Designing a nanobody against an archaeal ArsR-type protein

The target was an archaeal protein containing an ArsR-type helix-turn-helix domain, a fold common in DNA-binding regulators.

Target sequence: MNYFICMDYDMLAFVKDGKYRIKVLQYLRDNPRLSSEIASYLAIKPASTSRILRDLKDKGLVNSISENTRTVLYSLSDKGKKILEVLK

Starting nanobody, numbered sequentially rather than by an antibody scheme: QVQLVESGGGVVQAGGSLRLSCAASGSLSNIKFYAWYRQAPGNVRRLVAAIGARNGGANYEDSVRGRFTISRDNAENTVSLQMNSLKPEDTAIYYCNVIERRPGTGPSSYSWGQGTQVTVSS

Predicted structure:
């Protein structure tokens, strides 16, 4: 068993407990996405999307850059990639 | 429509440097981000660096931070990737990408170049 997988079980529980968290990580696997694209993909309100993304960013699972205050691009971090690889 | 042409790839020894360039043409006014991606053999295409078209804010994949620098030149409509301290694991096809978003709509669009090969020999 991978040593780091055993130590990260709290993070796996966090990702699995969220209704949309796995879906967002999967959507970011191949490409960065705008926050508006993520909201559309999940079919939920922008405020709910922002809260999900803030939680993922606070856990170090995603990175972001902004072009201005309304245009934010999200990408999967290395940590997010590792967590997604463990999830089945 | 945006057309993208990458250049500057090649073969280099580990520890060396390369500068990739991407020339953008067509309708450029809706570009929000320029980005470089890479695809190593047998892997998915992954983000390397992105830069905001207006404010120049940049972000980098963790493995390249401090070694690679993304920059843009609005006068020539180019984006560049300066790659220093190259390692064999940097070997990949590097793709230029733009993300566009039209005013007053929701949809974005992505445009891709055809890629340029970078090979880092050990």
């Amino acid at each position: 068993m991978n040593y780091f997988i055993c130590m990260d079980y709290d993070m796996l529980a966090f990702v699995k407990d969220g209704k949309y968290r796995i879906k967002v990580l999967q959507y970011l696997r191949d490409n960065p996405r705008l926050s508006s694209e993520i909201a559309s993909y999940l079919a939920i309100k922008p405020a709910s999307t922002s809260r999900i993304l803030r939680d993922l960013k606070d856990k170090g699972l995603v990175n972001s850059i902004s072009e201005n205050t309304r245009t934010v691009l999200y990408s999967l971090s290395d940590k997010g990639k590792k967590i997604l690889e463990v999830l089945k | 429509q945006v057309q993208l042409v990458e250049s500057g790839g090649g073969v280099v020894q580990a520890g060396g440097s390369l500068r990739l360039s991407c020339a953008a043409s067509g309708s450029l006014s809706n570009i929000k981000f320029y980005a470089w991606y890479r695809q190593a053999p047998g892997n998915v295409r992954r983000l390397v660096a992105a830069i905001g078209a207006r404010n120049g804010g940049a972000n980098y994949e963790d493995s390249v931070r401090g070694r690679f620098t993304i920059s843009r030149d609005n006068a020539e409509n180019t984006v560049s990737l300066q790659m220093n301290s190259l390692k064999p694991e940097d070997t990949a096809i590097y793709y230029c990408n733009v993300i566009e978003r039209r005013p007053g709509t929701g949809p974005s669009s992505y445009s891709w170049g055809q890629g340029t090969q970078v090979t880092v020999s050990s």

The site on the target centered on strands carrying Ile65, Ser66, Glu67, Thr71 and Leu73, with Pro32 and Leu34 in a neighboring loop. It offered both hydrophobic side chains and backbone groups available for hydrogen bonding. All structures and outcomes here were computed, and none was measured in an assay. Each variant was compared with the working design, the best nanobody up to that point.

The first variant was Gly52Ala + Ala53Lys in CDR2, where both original residues grazed the target's Glu67 and the glycine also brushed Ile65. Predicted binding was greatly improved, and this became the working design. Ala52 packed against Glu67, and the binder's Arg54 gained a salt bridge and a hydrogen bond to that residue's backbone. Lys53 made no lasting contact. The pair may have settled the loop against the strand.

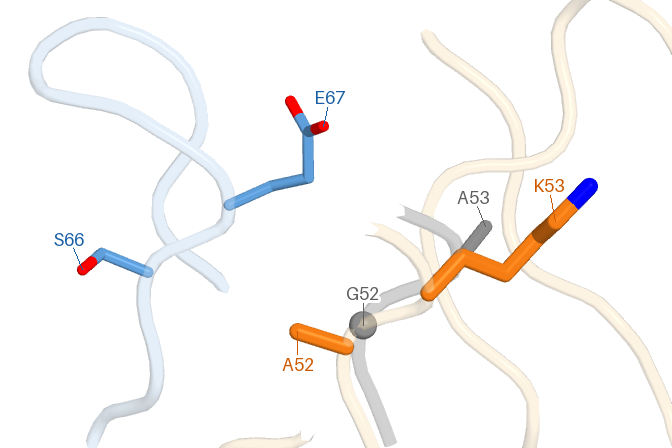
Gly52Ala + Ala53Lys beside the target's Ser66 and Glu67, with old side chains gray, new ones orange and target residues blue. In every panel, a dashed line is a polar contact in that particular model; a bond that most other predictions lack is treated as absent in the text.

In Lys32Gln + Tyr110His, the CDR1 lysine had rested on the target's Glu67 and Thr71, while the CDR3 tyrosine had no stable partner. The pair reduced predicted binding. Gln32 kept only the Glu67 contact, and His110 found no partner either. Losing the Thr71 contact or a positive charge near Glu67 may have outweighed new contacts by the binder's Ser108.

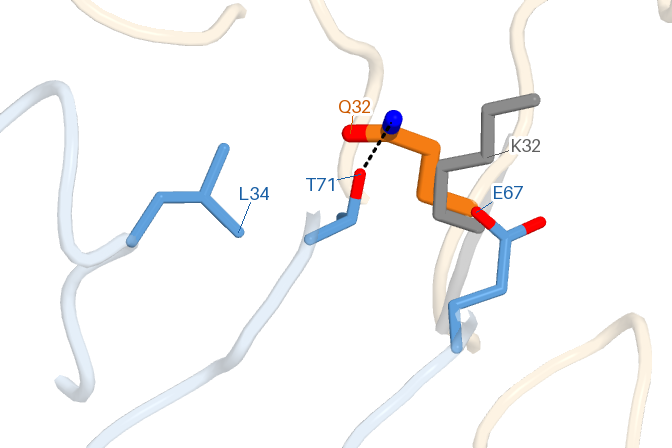
Lys32Gln with the target's Leu34, Glu67 and Thr71.

Phe33Tyr + Arg54Met altered the CDR1 ring that lay against the target's Leu34, Ile65, Glu67, Thr71 and Leu73, along with the arginine paired with Glu67. Predicted binding was sharply reduced, and the nanobody could not be placed reliably. A hydroxyl may be costly to bury in that largely hydrophobic patch, although the arginine's removal could also have contributed.

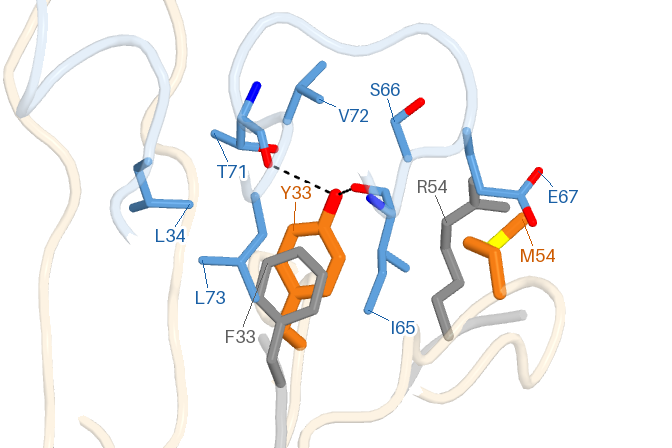
Phe33Tyr + Arg54Met near the target's Leu34, Ile65, Glu67 and Leu73.

Phe33Ile changed the same ring on its own, and predicted binding was reduced. Isoleucine only skimmed the target's Ile65, Thr71 and Leu73. Hydrophobicity alone seemed insufficient, probably because a shorter, branched side chain could not cover the same surface.

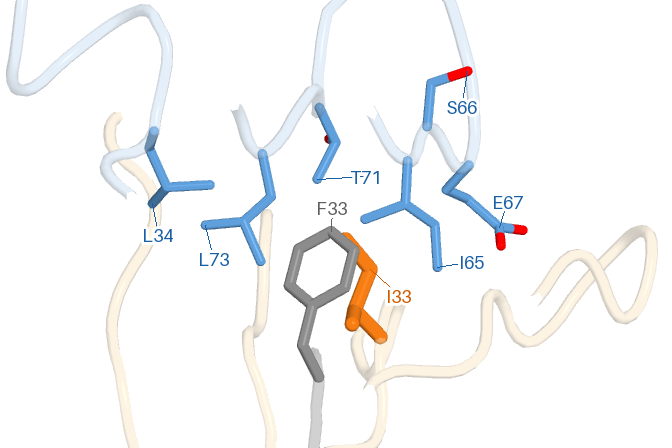
Phe33Ile among the target's Leu34, Ile65, Thr71 and Leu73.

Gly57Asp + Ile99Gly replaced a CDR2 glycine at the edge of the target's Ile65 and a CDR3 isoleucine seated on its Leu34 and Leu73. A large reduction in predicted binding followed, with no dependable model of the complex. Stripping away hydrophobic packing and putting a charge beside Ile65 were both plausible causes.

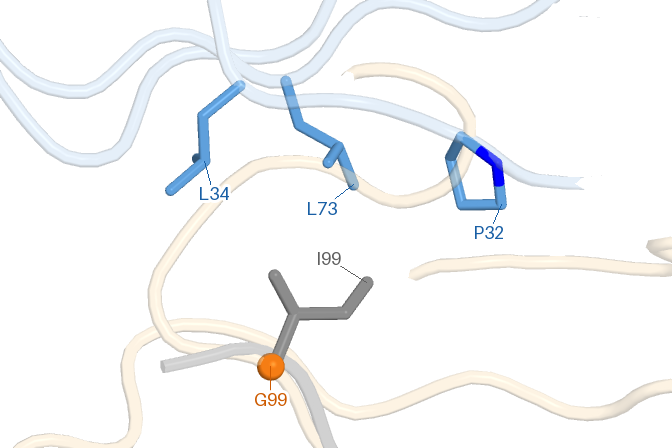
Ile99Gly, overlaid on the earlier pose, with the target's Pro32, Leu34 and Leu73.

Before Asn55Asp + Glu100Asp, the CDR2 asparagine hydrogen-bonded to the backbone of the target's Ser66, and the CDR3 glutamate lightly touched Leu34. Predicted binding was reduced. Asp55 lost the hydrogen bond, while Asp100 remained peripheral. Aspartate cannot donate such a bond and brings negative charge near Glu67, making position 55 the likelier cause.

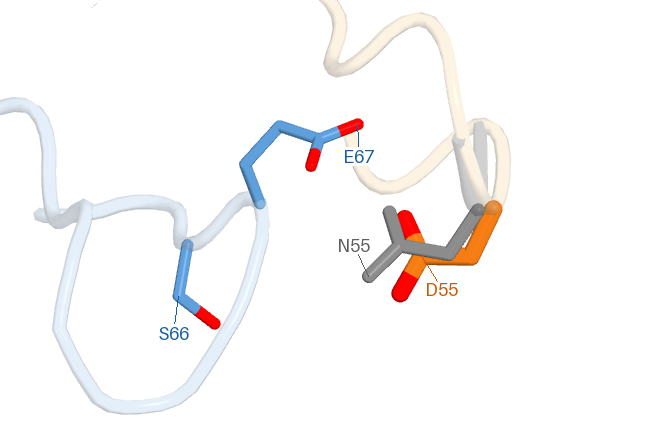
Asn55Asp beside the target's Ser66 and Glu67.

Ala52Gly removed the methyl group lying against the target's Glu67 while leaving Lys53 in place. This reduced predicted binding. Glycine made only a glancing contact with Ile65. Alanine therefore contributed in its own right, presumably by filling a small space or stiffening the loop.

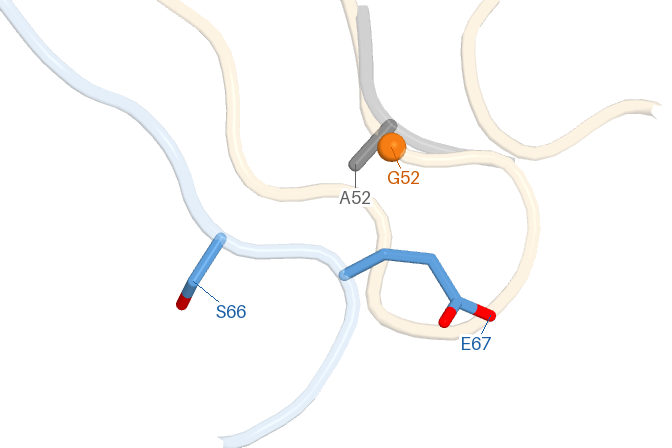
Ala52Gly beside the target's Ser66 and Glu67.

Asn55Ser + Ile99Trp exchanged the asparagine bonded to the target's Ser66 and the isoleucine on its Leu34 and Leu73. For this pair, predicted binding was greatly reduced. Ser55 kept the Ser66 bond and added a backbone bond to Glu67. Trp99 reached the target's Pro32, but the binder's Tyr37 lost its hold there, suggesting that the bulky ring crowded the interface.

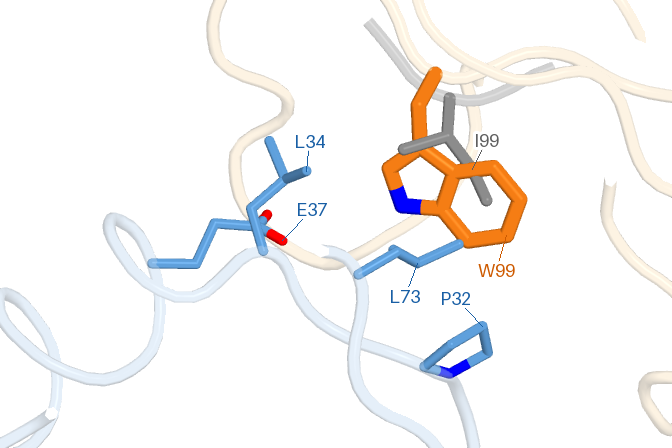
Ile99Trp with the target's Pro32, Leu34, Glu37 and Leu73.

Asn55Ser alone changed only the residue bonded to the target's Ser66. Predicted binding was improved, and serine entered the working design. The Ser66 bond persisted, and the backbones of binder residues 54 and 55 bonded to Glu67, although the Arg54 salt bridge disappeared. The smaller side chain probably let the loop lie closer to the strand. The comparison also implicated tryptophan in the preceding loss.

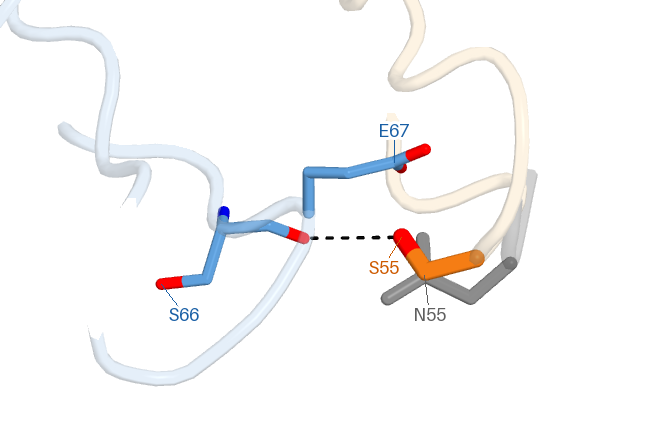
Asn55Ser beside the target's Ser66 and Glu67.

Phe33Glu + Thr105Leu involved the ring, now covering the target's Leu34, Ile65, Ser66, Thr71 and Leu73, and a CDR3 threonine that grazed Ser40. Predicted binding was heavily reduced, leaving the nanobody's placement uncertain. A carboxylate on the hydrophobic patch seemed a likelier cause than the peripheral leucine.

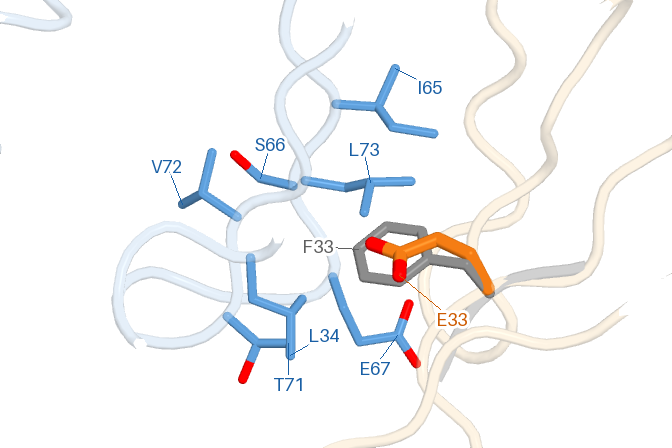
Phe33Glu, overlaid on the earlier pose, near the target's Leu34, Ile65, Thr71 and Leu73.

With Ala52Asn + Ser55Asn, the substitutions fell on the alanine against the target's Glu67 and the serine bonded to Ser66 and Glu67. The result was greatly reduced predicted binding. The nanobody shifted, and although Asn52 still met Glu67, position 55 lost its hydrogen bonds and position 54 its backbone bond. Two larger side chains may have pushed the loop off the strand.

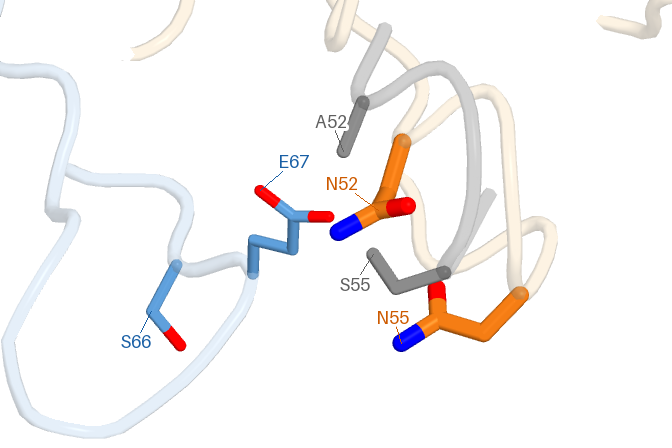
Ala52Asn + Ser55Asn beside the target's Ser66 and Glu67.

Arg54Phe + Gly57Ala replaced an arginine that lay on the target's Glu67 and bonded to it through the backbone, plus the glycine bordering Ile65. The pair improved predicted binding and was carried forward. Phe54 preserved both interactions, Ala57 packed on Ile65, and the binder's Lys53 added a backbone bond to Glu67. A positive charge at 54 was apparently dispensable, though neither substitution could be credited separately.

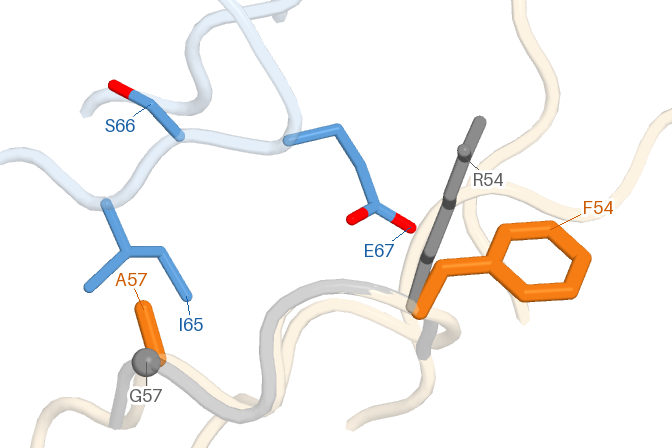
Arg54Phe + Gly57Ala with the target's Ile65, Ser66 and Glu67.

Phe33Leu + Phe54Pro removed two rings, one over the target's hydrophobic patch and one on its Glu67. Predicted binding was reduced by a wide margin, and no trustworthy pose emerged. Leucine may have covered the patch poorly, and proline has no backbone amide hydrogen to donate.

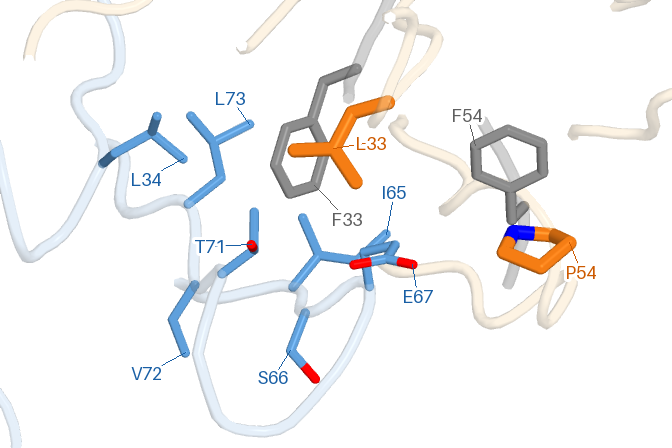
Phe33Leu + Phe54Pro near the target's Leu34, Ile65, Glu67 and Leu73.

Phe54Pro + Arg101Ala changed the ring on the target's Glu67 together with a CDR3 arginine loosely touching Leu34, Arg70 and Thr71. Here too predicted binding was greatly reduced. Ala101 only brushed Leu34. Pro54 still rested on Glu67, but binder residues 53, 54 and 55 all lost their hydrogen bonds to it, which suggested that proline disrupted the backbone pairing.

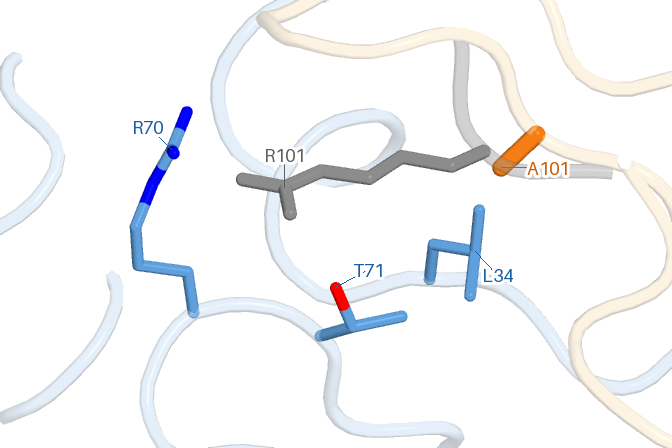
Arg101Ala with the target's Leu34, Arg70 and Thr71.

In Ser55Glu + Asn59Asp, the serine had bonded to the target's Ser66 and Glu67, while the CDR2 asparagine had lain against Asn63 and bonded to Ser75. Predicted binding was strongly reduced. Glu55 kept its backbone bond but lost the others and placed its charge beside Glu67, and Asp59 lost the Ser75 bond. Repulsion and missing hydrogen bonds probably both mattered.

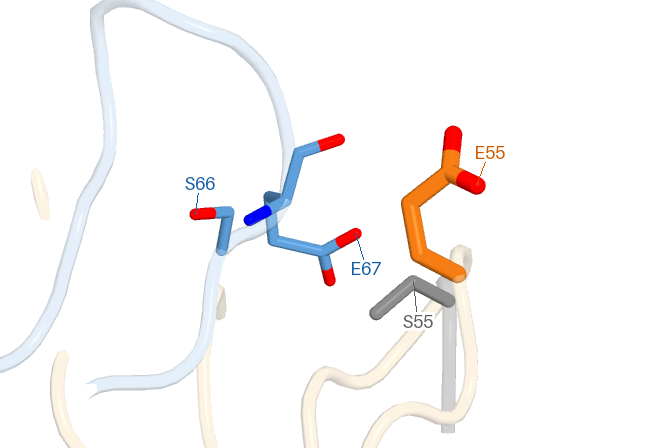
Ser55Glu beside the target's Ser66 and Glu67.

Ala50Trp + Asn59Trp enlarged a CDR2 alanine just reaching the target's Ile65 and Leu73, and the asparagine at its Asn63 and Ser75. A large reduction in predicted binding came with an unreliable pose. There was probably too little room for one or both indole rings.

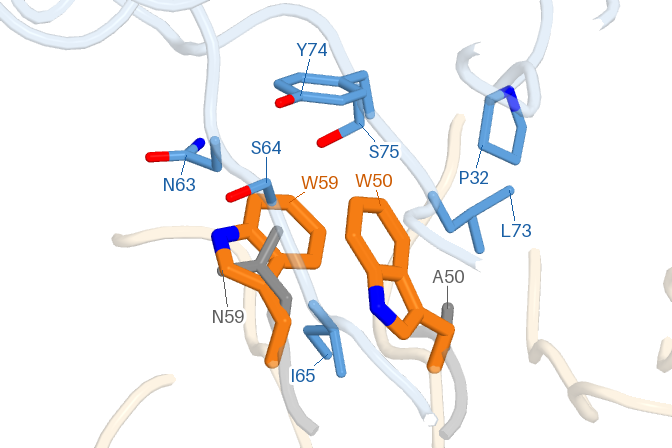
Ala50Trp + Asn59Trp near the target's Asn63, Ile65, Leu73 and Ser75.

Phe33Glu + Asn59Asp replaced the ring on the target's hydrophobic patch and the asparagine bonded to its Ser75. Predicted binding was greatly reduced, with no credible placement. Each substitution had appeared in another unfavorable pair, consistent with acidic groups suiting these positions poorly.

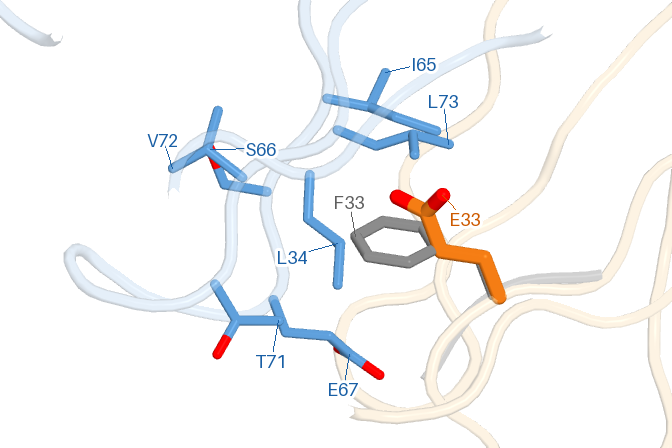
Phe33Glu, overlaid on the earlier pose, among the target's Leu34, Ile65, Thr71 and Leu73.

The best design overall carried Gly52Ala + Ala53Lys + Arg54Phe + Asn55Ser + Gly57Ala, all in CDR2. Its predicted binding was greatly improved over the start, and its interface was modelled with confidence.

Final sequence: QVQLVESGGGVVQAGGSLRLSCAASGSLSNIKFYAWYRQAPGNVRRLVAAIAKFSGAANYEDSVRGRFTISRDNAENTVSLQMNSLKPEDTAIYYCNVIERRPGTGPSSYSWGQGTQVTVSS

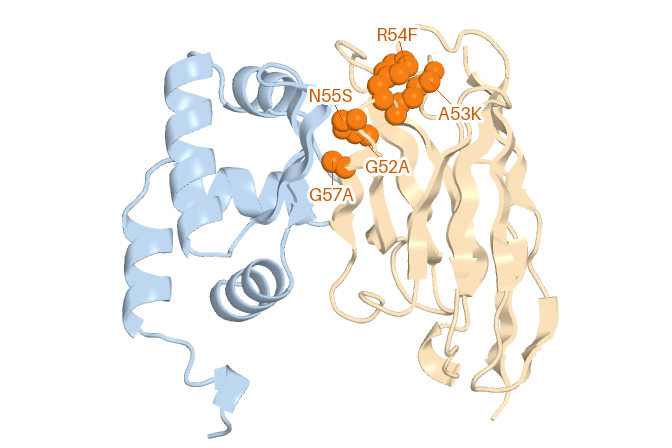
The final complex, with the target pale blue, the binder pale orange and side chains that differ from the start as orange spheres.

The predictions favored a binder that covered the target's hydrophobic patch around Leu34, Ile65 and Leu73 with Phe33, supported by the medium-sized Ile99, while framework residues Tyr37 and Leu47 rested on the target's Pro32. They also favored a CDR2 backbone hydrogen-bonded to the target's Glu67, with small side chains alongside: alanine at 52, serine at 55 and possibly alanine at 57. Position 54 accepted arginine or phenylalanine, and a neutral asparagine at 59 reached the target's Ser75. The changes to avoid, though most were seen only in pairs, were replacing Phe33, proline at 54, acidic residues at 55, 57 or 59, glycine at 52 or 99, and tryptophan at 50, 59 or 99.